A protein surface that mixes exposed β-strands, flexible loops and charged side chains asks a binder to cover nonpolar groups while replacing the hydrogen bonds that polar groups make with water. The target here is the septation regulator SpoVG from Bacillota, and the binder is a 123-residue nanobody.

Target sequence: MDISVRIRKITREGAVKAIASVTIDEMFVIHDIKVIAGKTGDFVAMPSKKVPNGSYLDIVHPIHQEFRDIIFKAVMEEYEKAAGSSKTPVAM

Starting nanobody: QVQLVETGGGLVQAGGSLRLSCVASGGIFSNLVLGWFRQAPGKERDFVAGIGWDGSQTYYQDSVKGRFTISRDNAKNTVYLQMNSLKPEDTAVYYCKAEEFDFETLEWVLDVWGRGTLVTVSS

Co-folded model of the target and the binder:
Amino acid sequence: MDISVRIRKITREGAVKAIASVTIDEMFVIHDIKVIAGKTGDFVAMPSKKVPNGSYLDIVHPIHQEFRDIIFKAVMEEYEKAAGSSKTPVAM
Amino acid sequence: QVQLVETGGGLVQAGGSLRLSCVASGGIFSNLVLGWFRQAPGKERDFVAGIGWDGSQTYYQDSVKGRFTISRDNAKNTVYLQMNSLKPEDTAVYYCKAEEFDFETLEWVLDVWGRGTLVTVSS
């Protein structure tokens, strides 16, 4: 199973640090995945919809924990590369 | 209004174990990320562990990795801290913390602390 991540937007201010898309096996794409900065670290959130009781329901989500970990790790790795590479020019 | 109540603190011998519980009320628990912090006498409140909305994204202070485990039960509105291999330097008041993220405004809209529970680890 092949996972590719594209960082669509990086934001330096506010709680949301990045918006990402995840493509699975070159066949299925999930948009609007967020990297959200908390006081304990950065959290990856799936696209969600507010339901009448005020909670949020993920529109799409990994069912198995192993796949959830793969997606979250891939998003964080790609975010870190995109955020770091834009700030380090090659000198000389 | 979210309220947090910690339980499970007490006196334990070095090498022992304790499980802390924090019950949340007055909000929507699934909208919260949760964490544990601790304050030793004369020191500032330090991060111990954190857990995301679905329980799959966890974070630990380096000094507790492998010894402490954070978990949550959304059906019981409860976050836990399992503390194993306790050391005297783990002695502190342990505080539960909750943060609520509003996915419509994209802001943190709530930041609340529990009253704390004392953990004493004797040598």

All structures are modeled, and every binding outcome is a prediction drawn from them rather than a measurement. Each step mutates the template, the best nanobody so far. Numbering is sequential along each chain and follows no antibody scheme.

## Step 1: position 52

Glycine 52 to arginine enlarges a CDR2 residue that only grazes target Phe43. The variant is predicted to be far less able to bind and is dropped. Arg52 reaches the target's Phe43 and Val44 backbone, but binder Gln57 loses its packing on both residues. Crowding and repulsion from nearby target Arg68 are likely causes.

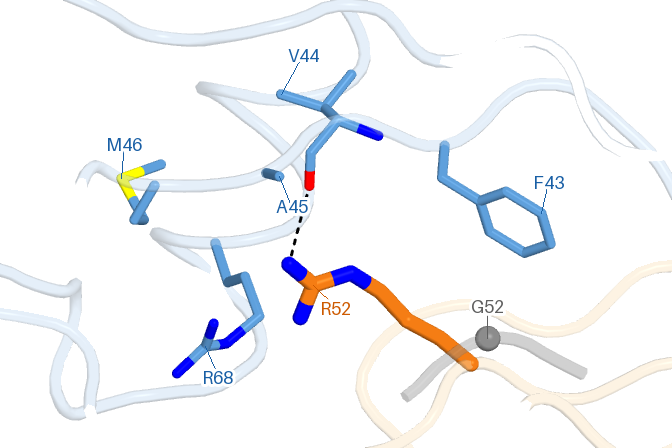
Glycine 52 (gray) to arginine (orange), with target Phe43, Val44 and Arg68 (blue). The close-ups each come from a single predicted structure, whose polar contacts are dashed; only those that persist from model to model count as bonds in the text.

## Step 2: positions 53 and 103

Tryptophan 53 to arginine in CDR2 accompanies phenylalanine 103 to proline in CDR3. Trp53 rests on target Phe43, and Phe103 on target Ile36, Ala45 and Tyr56. The change seems to do little to predicted binding, so the template stays. Arg53 bonds to the target's Asp58 and Tyr56 backbone, while Pro103 meets Ser48 and Tyr56. Polar gains may offset lost aromatic packing.

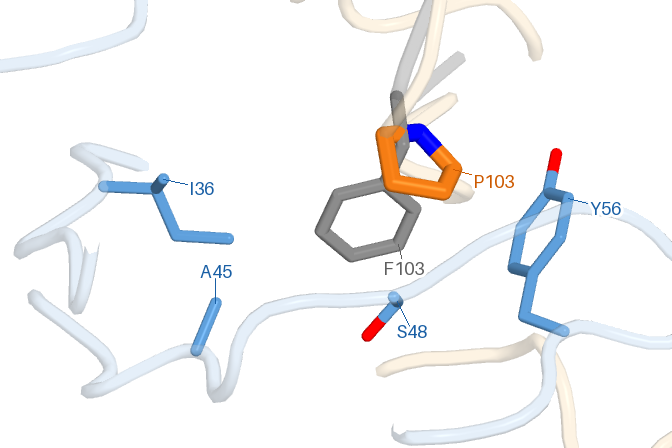
Phenylalanine 103 to proline, with target Ile36, Ala45, Ser48 and Tyr56.

## Step 3: position 53

Tryptophan 53 to phenylalanine shrinks the ring lying on target Phe43. The modeled variant engages the target far less strongly than the template. Phe53 only skims target Ile36 and Phe43, and binder Asp54 sits near the like-charged target Asp58. The smaller ring probably loses packing without the polar compensation that arginine offers.

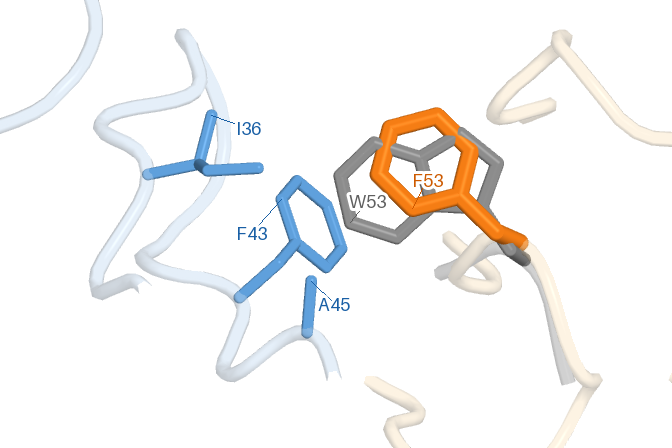
Tryptophan 53 to phenylalanine, with target Ile36, Phe43 and Ala45.

## Step 4: four CDR3 positions

The mutations are phenylalanine 101 to methionine, phenylalanine 103 to tryptophan, glutamate 104 to tyrosine and tryptophan 108 to valine. The original aromatics all touch target Ile36, and Glu104 pairs with target Lys50. In silico, this looks like a large downgrade. No reliable pose emerges, so disruption of the aromatic cluster is only a plausible explanation.

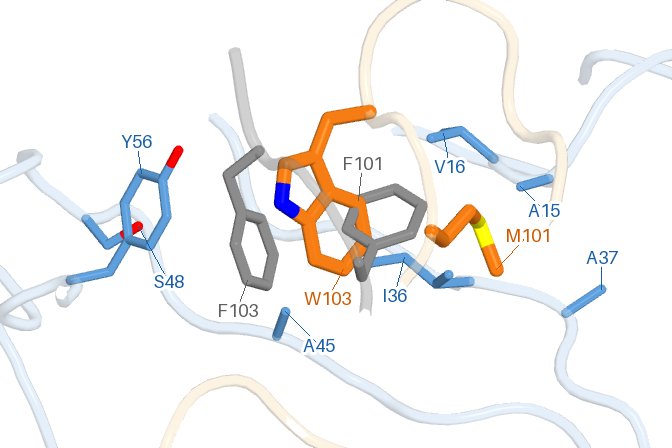
Phenylalanine 103 to tryptophan and phenylalanine 101 to methionine, laid onto the template's pose near target Ala15, Ile36 and Tyr56.

## Step 5: positions 33 and 103

Valine 33 to alanine alters a CDR1 residue with no steady contact, while phenylalanine 103 to leucine removes the ring on target Ile36, Ala45 and Tyr56. The variant is predicted to be about as able to bind and is not kept. Ala33 meets target Phe43, and Leu103 retains only Tyr56. New packing by binder Trp53 on target Ile36 may compensate.

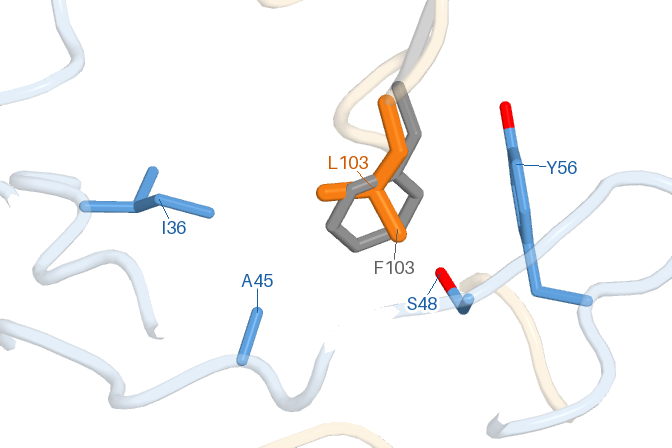
Phenylalanine 103 to leucine, with target Ile36, Ala45 and Tyr56.

## Step 6: position 101

Phenylalanine 101 to histidine changes the ring covering target Ala15 and Ile36. This seems to hurt predicted binding greatly. The variant cannot be placed with confidence, but a polar imidazole probably suits these aliphatic neighbors poorly.

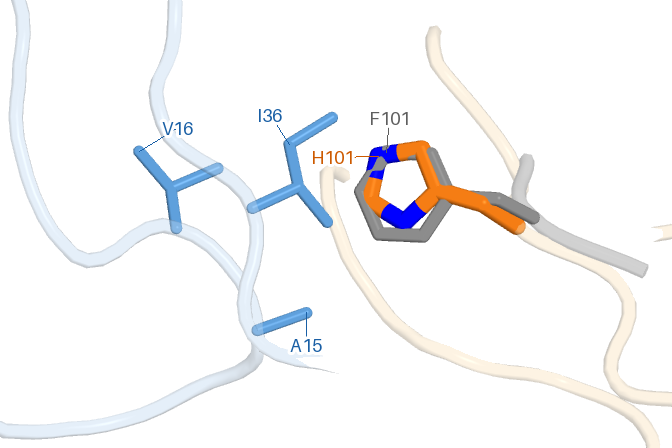
Phenylalanine 101 to histidine, with target Ala15, Val16 and Ile36.

## Step 7: position 31

Asparagine 31 to serine shortens a CDR1 residue that hydrogen-bonds to the target's Gly54 backbone and lies against Tyr56. The modeled variant engages the target less strongly than the template. Ser31 merely brushes target Ser55 and appears too short to keep either interaction.

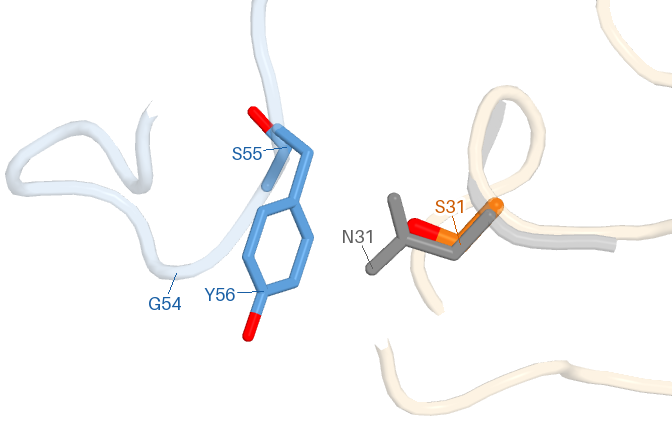
Asparagine 31 to serine, with target Gly54, Ser55 and Tyr56.

## Step 8: position 56

Serine 56 to alanine removes the hydroxyl from a CDR2 residue touching target Arg68. In silico, this looks like a wash, and serine stays. Ala56 has only marginal contact with target Gln65 and Arg68, suggesting that the hydroxyl contributes little here.

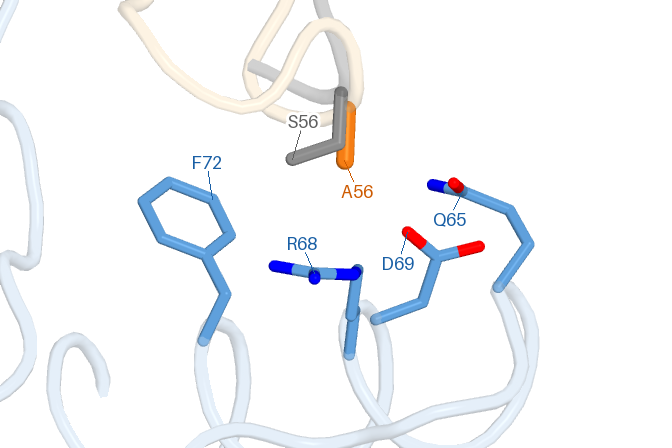
Serine 56 to alanine, with target Gln65 and Arg68.

## Step 9: position 50

Glycine 50 to leucine adds bulk where CDR2 grazes target Thr40. The variant is expected to bind about as well and is set aside. Leu50 contacts target Thr40 and Phe43, while binder Glu99 loses its packing on target Lys39. These effects may cancel.

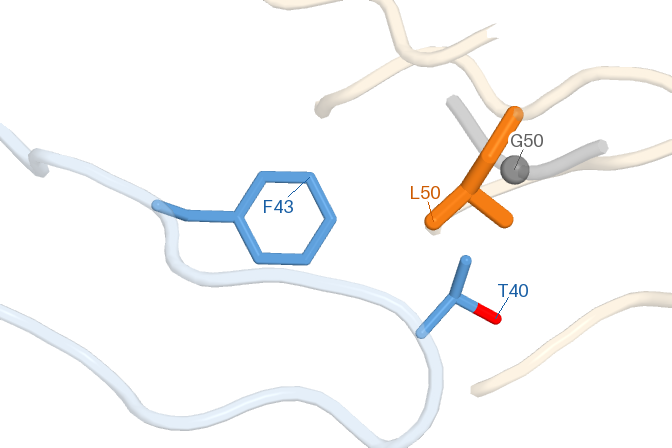
Glycine 50 to leucine, with target Thr40 and Phe43.

## Step 10: positions 28, 57, 101 and 102

The mutations are isoleucine 28 to threonine, glutamine 57 to isoleucine, phenylalanine 101 to serine and aspartate 102 to tyrosine. On the target, the old residues respectively touch Gly54 and Ser55; Phe43, Val44 and Phe72; Ala15 and Ile36; and Tyr56. The combination seems to hurt predicted binding severely. No dependable pose results. Losing Phe101 fits step 6, but no mutation is isolated here.

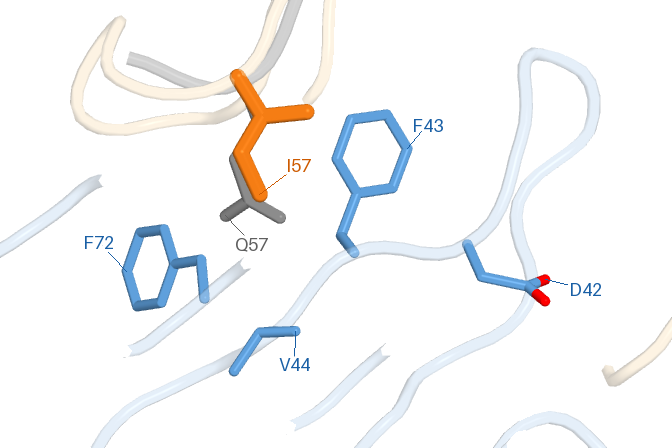
Glutamine 57 to isoleucine, laid onto the template's pose near target Phe43, Val44 and Phe72.

## Step 11: positions 56 and 106

Serine 56 to glycine, beside target Arg68, accompanies leucine 106 to aspartate, where CDR3 lies on target Val16 and Lys34. The modeled variant engages the target more strongly and becomes the template. Asp106 keeps the Val16 contact and forms a salt bridge with Lys34, while the Gly56 backbone hydrogen-bonds to target Gln65. Charge pairing is a plausible contributor, although neither mutation is tested alone.

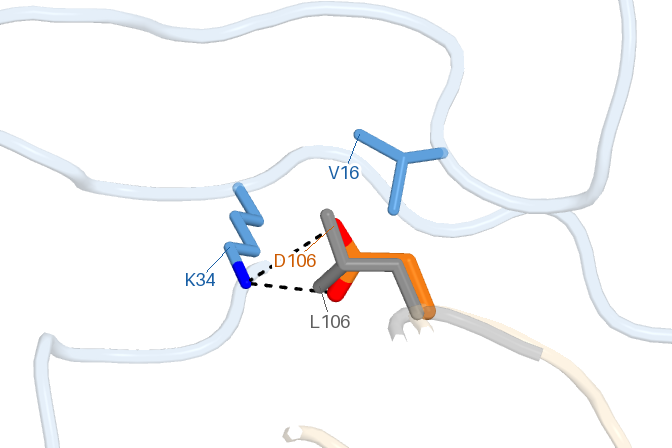
Leucine 106 to aspartate, with target Val16 and Lys34.

## Step 12: position 59

Tyrosine 59 to lysine replaces a CDR2 residue that touches target Gly41 and hydrogen-bonds to the Asp42 backbone. In silico, this looks like an upgrade, and it is carried forward. Lys59 keeps that bond and lies against target Phe43, while binder Glu99 gains bonds to the backbone of target Lys39 and Thr40. The flexible chain may let the surfaces fit more closely.

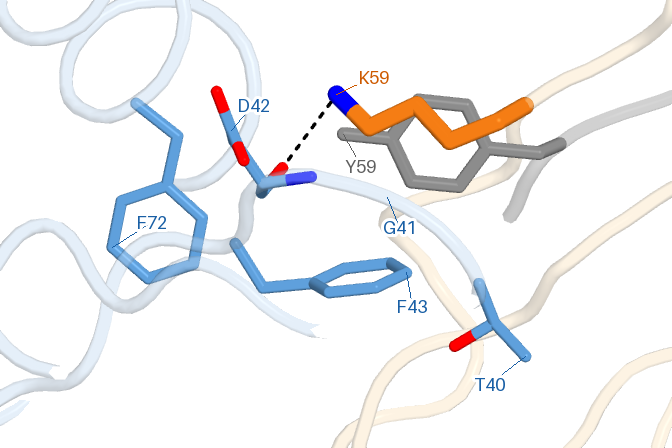
Tyrosine 59 to lysine, with target Gly41, Asp42 and Phe43.

## Step 13: positions 51 and 102

Isoleucine 51 to leucine in CDR2 joins aspartate 102 to phenylalanine in CDR3. Ile51 hardly reaches target Phe43, whereas Asp102 hydrogen-bonds to target Tyr56. The variant is predicted to be less able to bind. Both new side chains make only glancing contacts, so the lost hydrogen bond is a reasonable suspect, even though neighboring binder residues gain bonds to Tyr56.

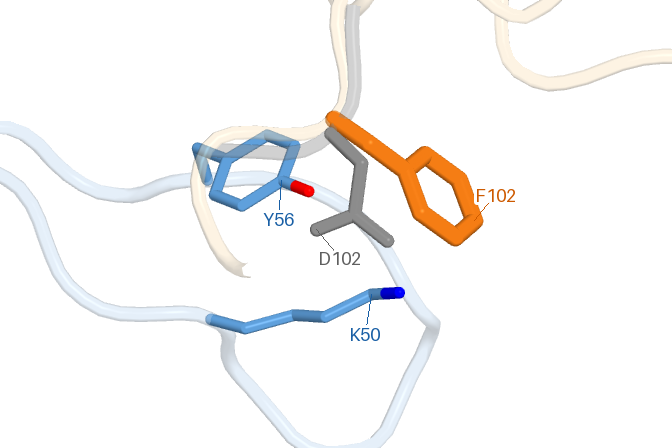
Aspartate 102 to phenylalanine, with target Lys50 and Tyr56.

## Step 14: positions 31 and 51

Asparagine 31 to isoleucine removes the amide at target Gly54 and Tyr56, and isoleucine 51 to valine trims a residue near target Phe43. The change seems to hurt predicted binding substantially. Ile31 rests on target Ser55, and Val51 remains peripheral. As in step 7, losing the asparagine's contacts may be responsible.

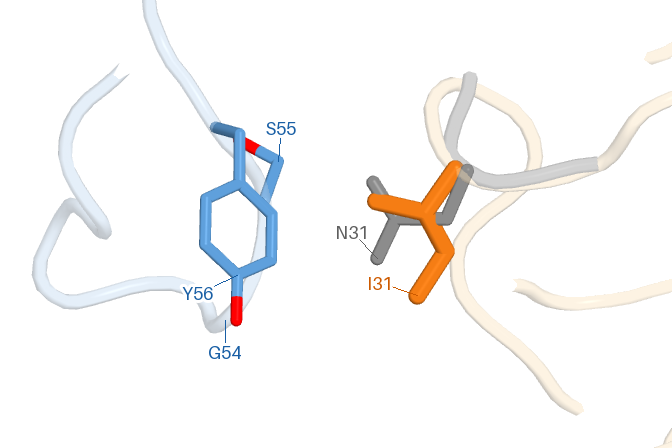
Asparagine 31 to isoleucine, with target Gly54, Ser55 and Tyr56.

## Step 15: positions 103 and 106

Phenylalanine 103 to serine removes the ring on target Ile36, Ala45 and Tyr56, while aspartate 106 to tyrosine replaces the partner of target Lys34. The modeled variant engages the target far less strongly than the template. Ser103 holds only Tyr56, and Tyr106 lies on target Val16 and Lys34 without a salt bridge. Lost packing and lost charge pairing may both contribute.

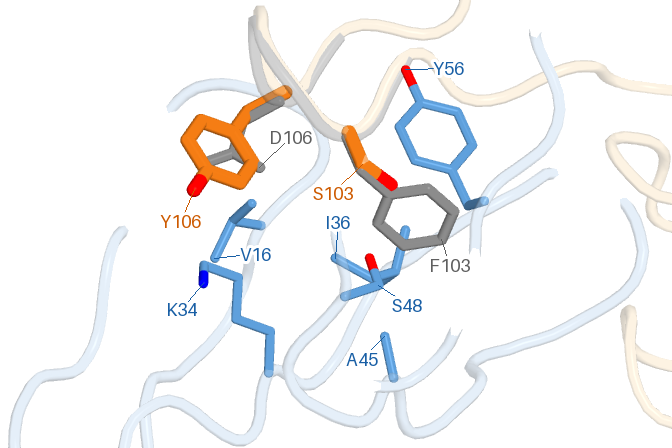
Phenylalanine 103 to serine and aspartate 106 to tyrosine, with target Lys34, Ile36 and Tyr56.

## Step 16: positions 28 and 104

Isoleucine 28 to phenylalanine alters a CDR1 contact with target Gly54 and Ser55. Glutamate 104 to tryptophan replaces a residue that pairs with target Lys50 and touches Tyr56. In silico, the pair looks like a major downgrade. Phe28 extends to target Asn53, and Trp104 makes only a backbone hydrogen bond to Tyr56. The salt bridge also disappears in the neutral steps 2 and 5, so the added bulk may matter too.

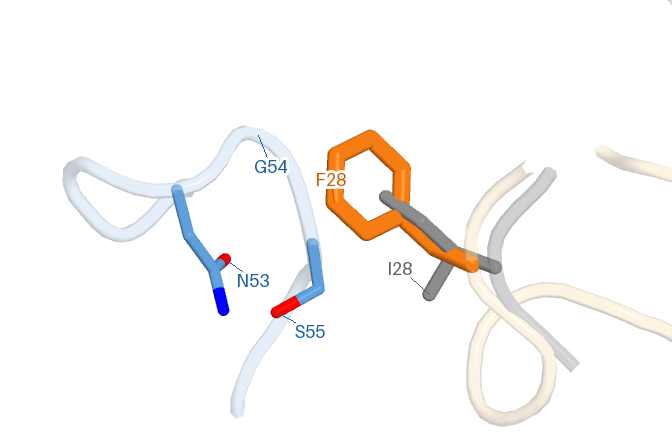
Isoleucine 28 to phenylalanine, with target Asn53, Gly54 and Ser55.

## Step 17: positions 34, 51, 52 and 56

Leucine 34 to methionine in CDR1 joins isoleucine 51 to lysine, glycine 52 to serine and glycine 56 to serine. The old residues only skim the target at Thr40, Phe43, Gln65 and Asp69. The variant is predicted to be better able to bind and becomes the template. Ser52 settles against target Phe43, and Ser56 contacts target Arg68 and bonds to Gln65 through its backbone. Met34 and Lys51 remain peripheral. Serine may fill space at position 52 without arginine's crowding, but the contributions cannot be separated.

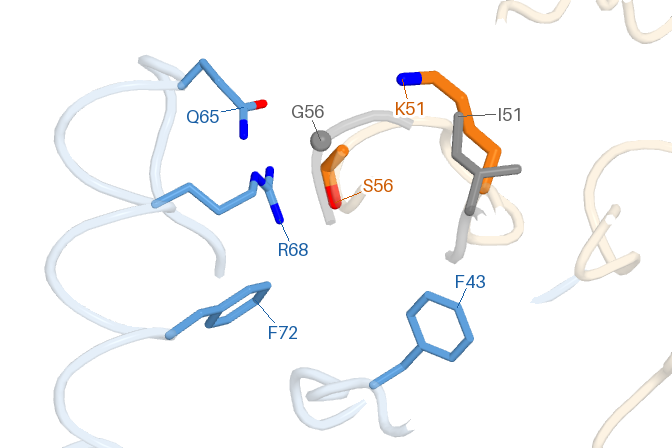
Glycine 56 to serine and isoleucine 51 to lysine, with target Phe43, Gln65 and Arg68.

## What the predictions favor

The step 17 design is the best overall and is predicted to bind far better than the start. It carries Met34, Lys51, Ser52, Lys59 and Asp106, with position 56 restored to serine.

Final nanobody: QVQLVETGGGLVQAGGSLRLSCVASGGIFSNLVMGWFRQAPGKERDFVAGKSWDGSQTKYQDSVKGRFTISRDNAKNTVYLQMNSLKPEDTAVYYCKAEEFDFETDEWVLDVWGRGTLVTVSS

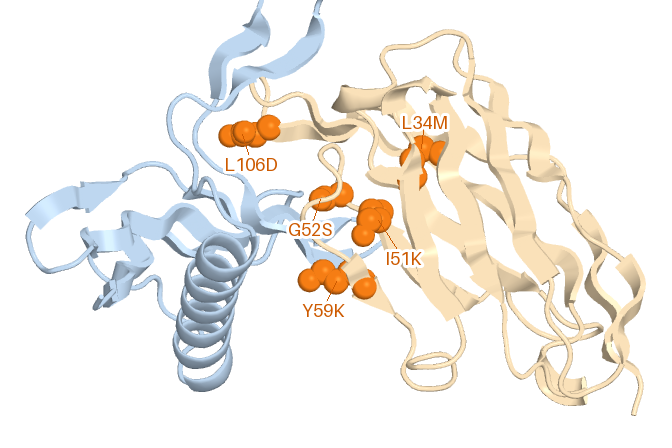
The final complex, with the target pale blue, the binder pale orange and side chains that differ from the start as orange spheres.

The predictions favor nonpolar cover for target Ile36 and Phe43, supplied by binder Phe101, Phe103, Trp108 and Trp53. Single mutations support phenylalanine at 101 and tryptophan at 53, whereas 103 tolerates leucine or proline in the pairs tested.

Around this core, they favor hydrogen bonds to the target backbone from binder Asn31, Gln57 and Lys59, and one from Asp102 to target Tyr56. Acidic binder residues at 54, 104 and 106 complement target Arg68, Lys50 and Lys34, although their individual worth is not isolated.

The changes to avoid are a polar residue at 101, phenylalanine at 53, loss of the amide at 31 and arginine at 52. With less certainty, because they come only in combinations, the same applies to aromatic replacements for the acids at 102, 104 and 106.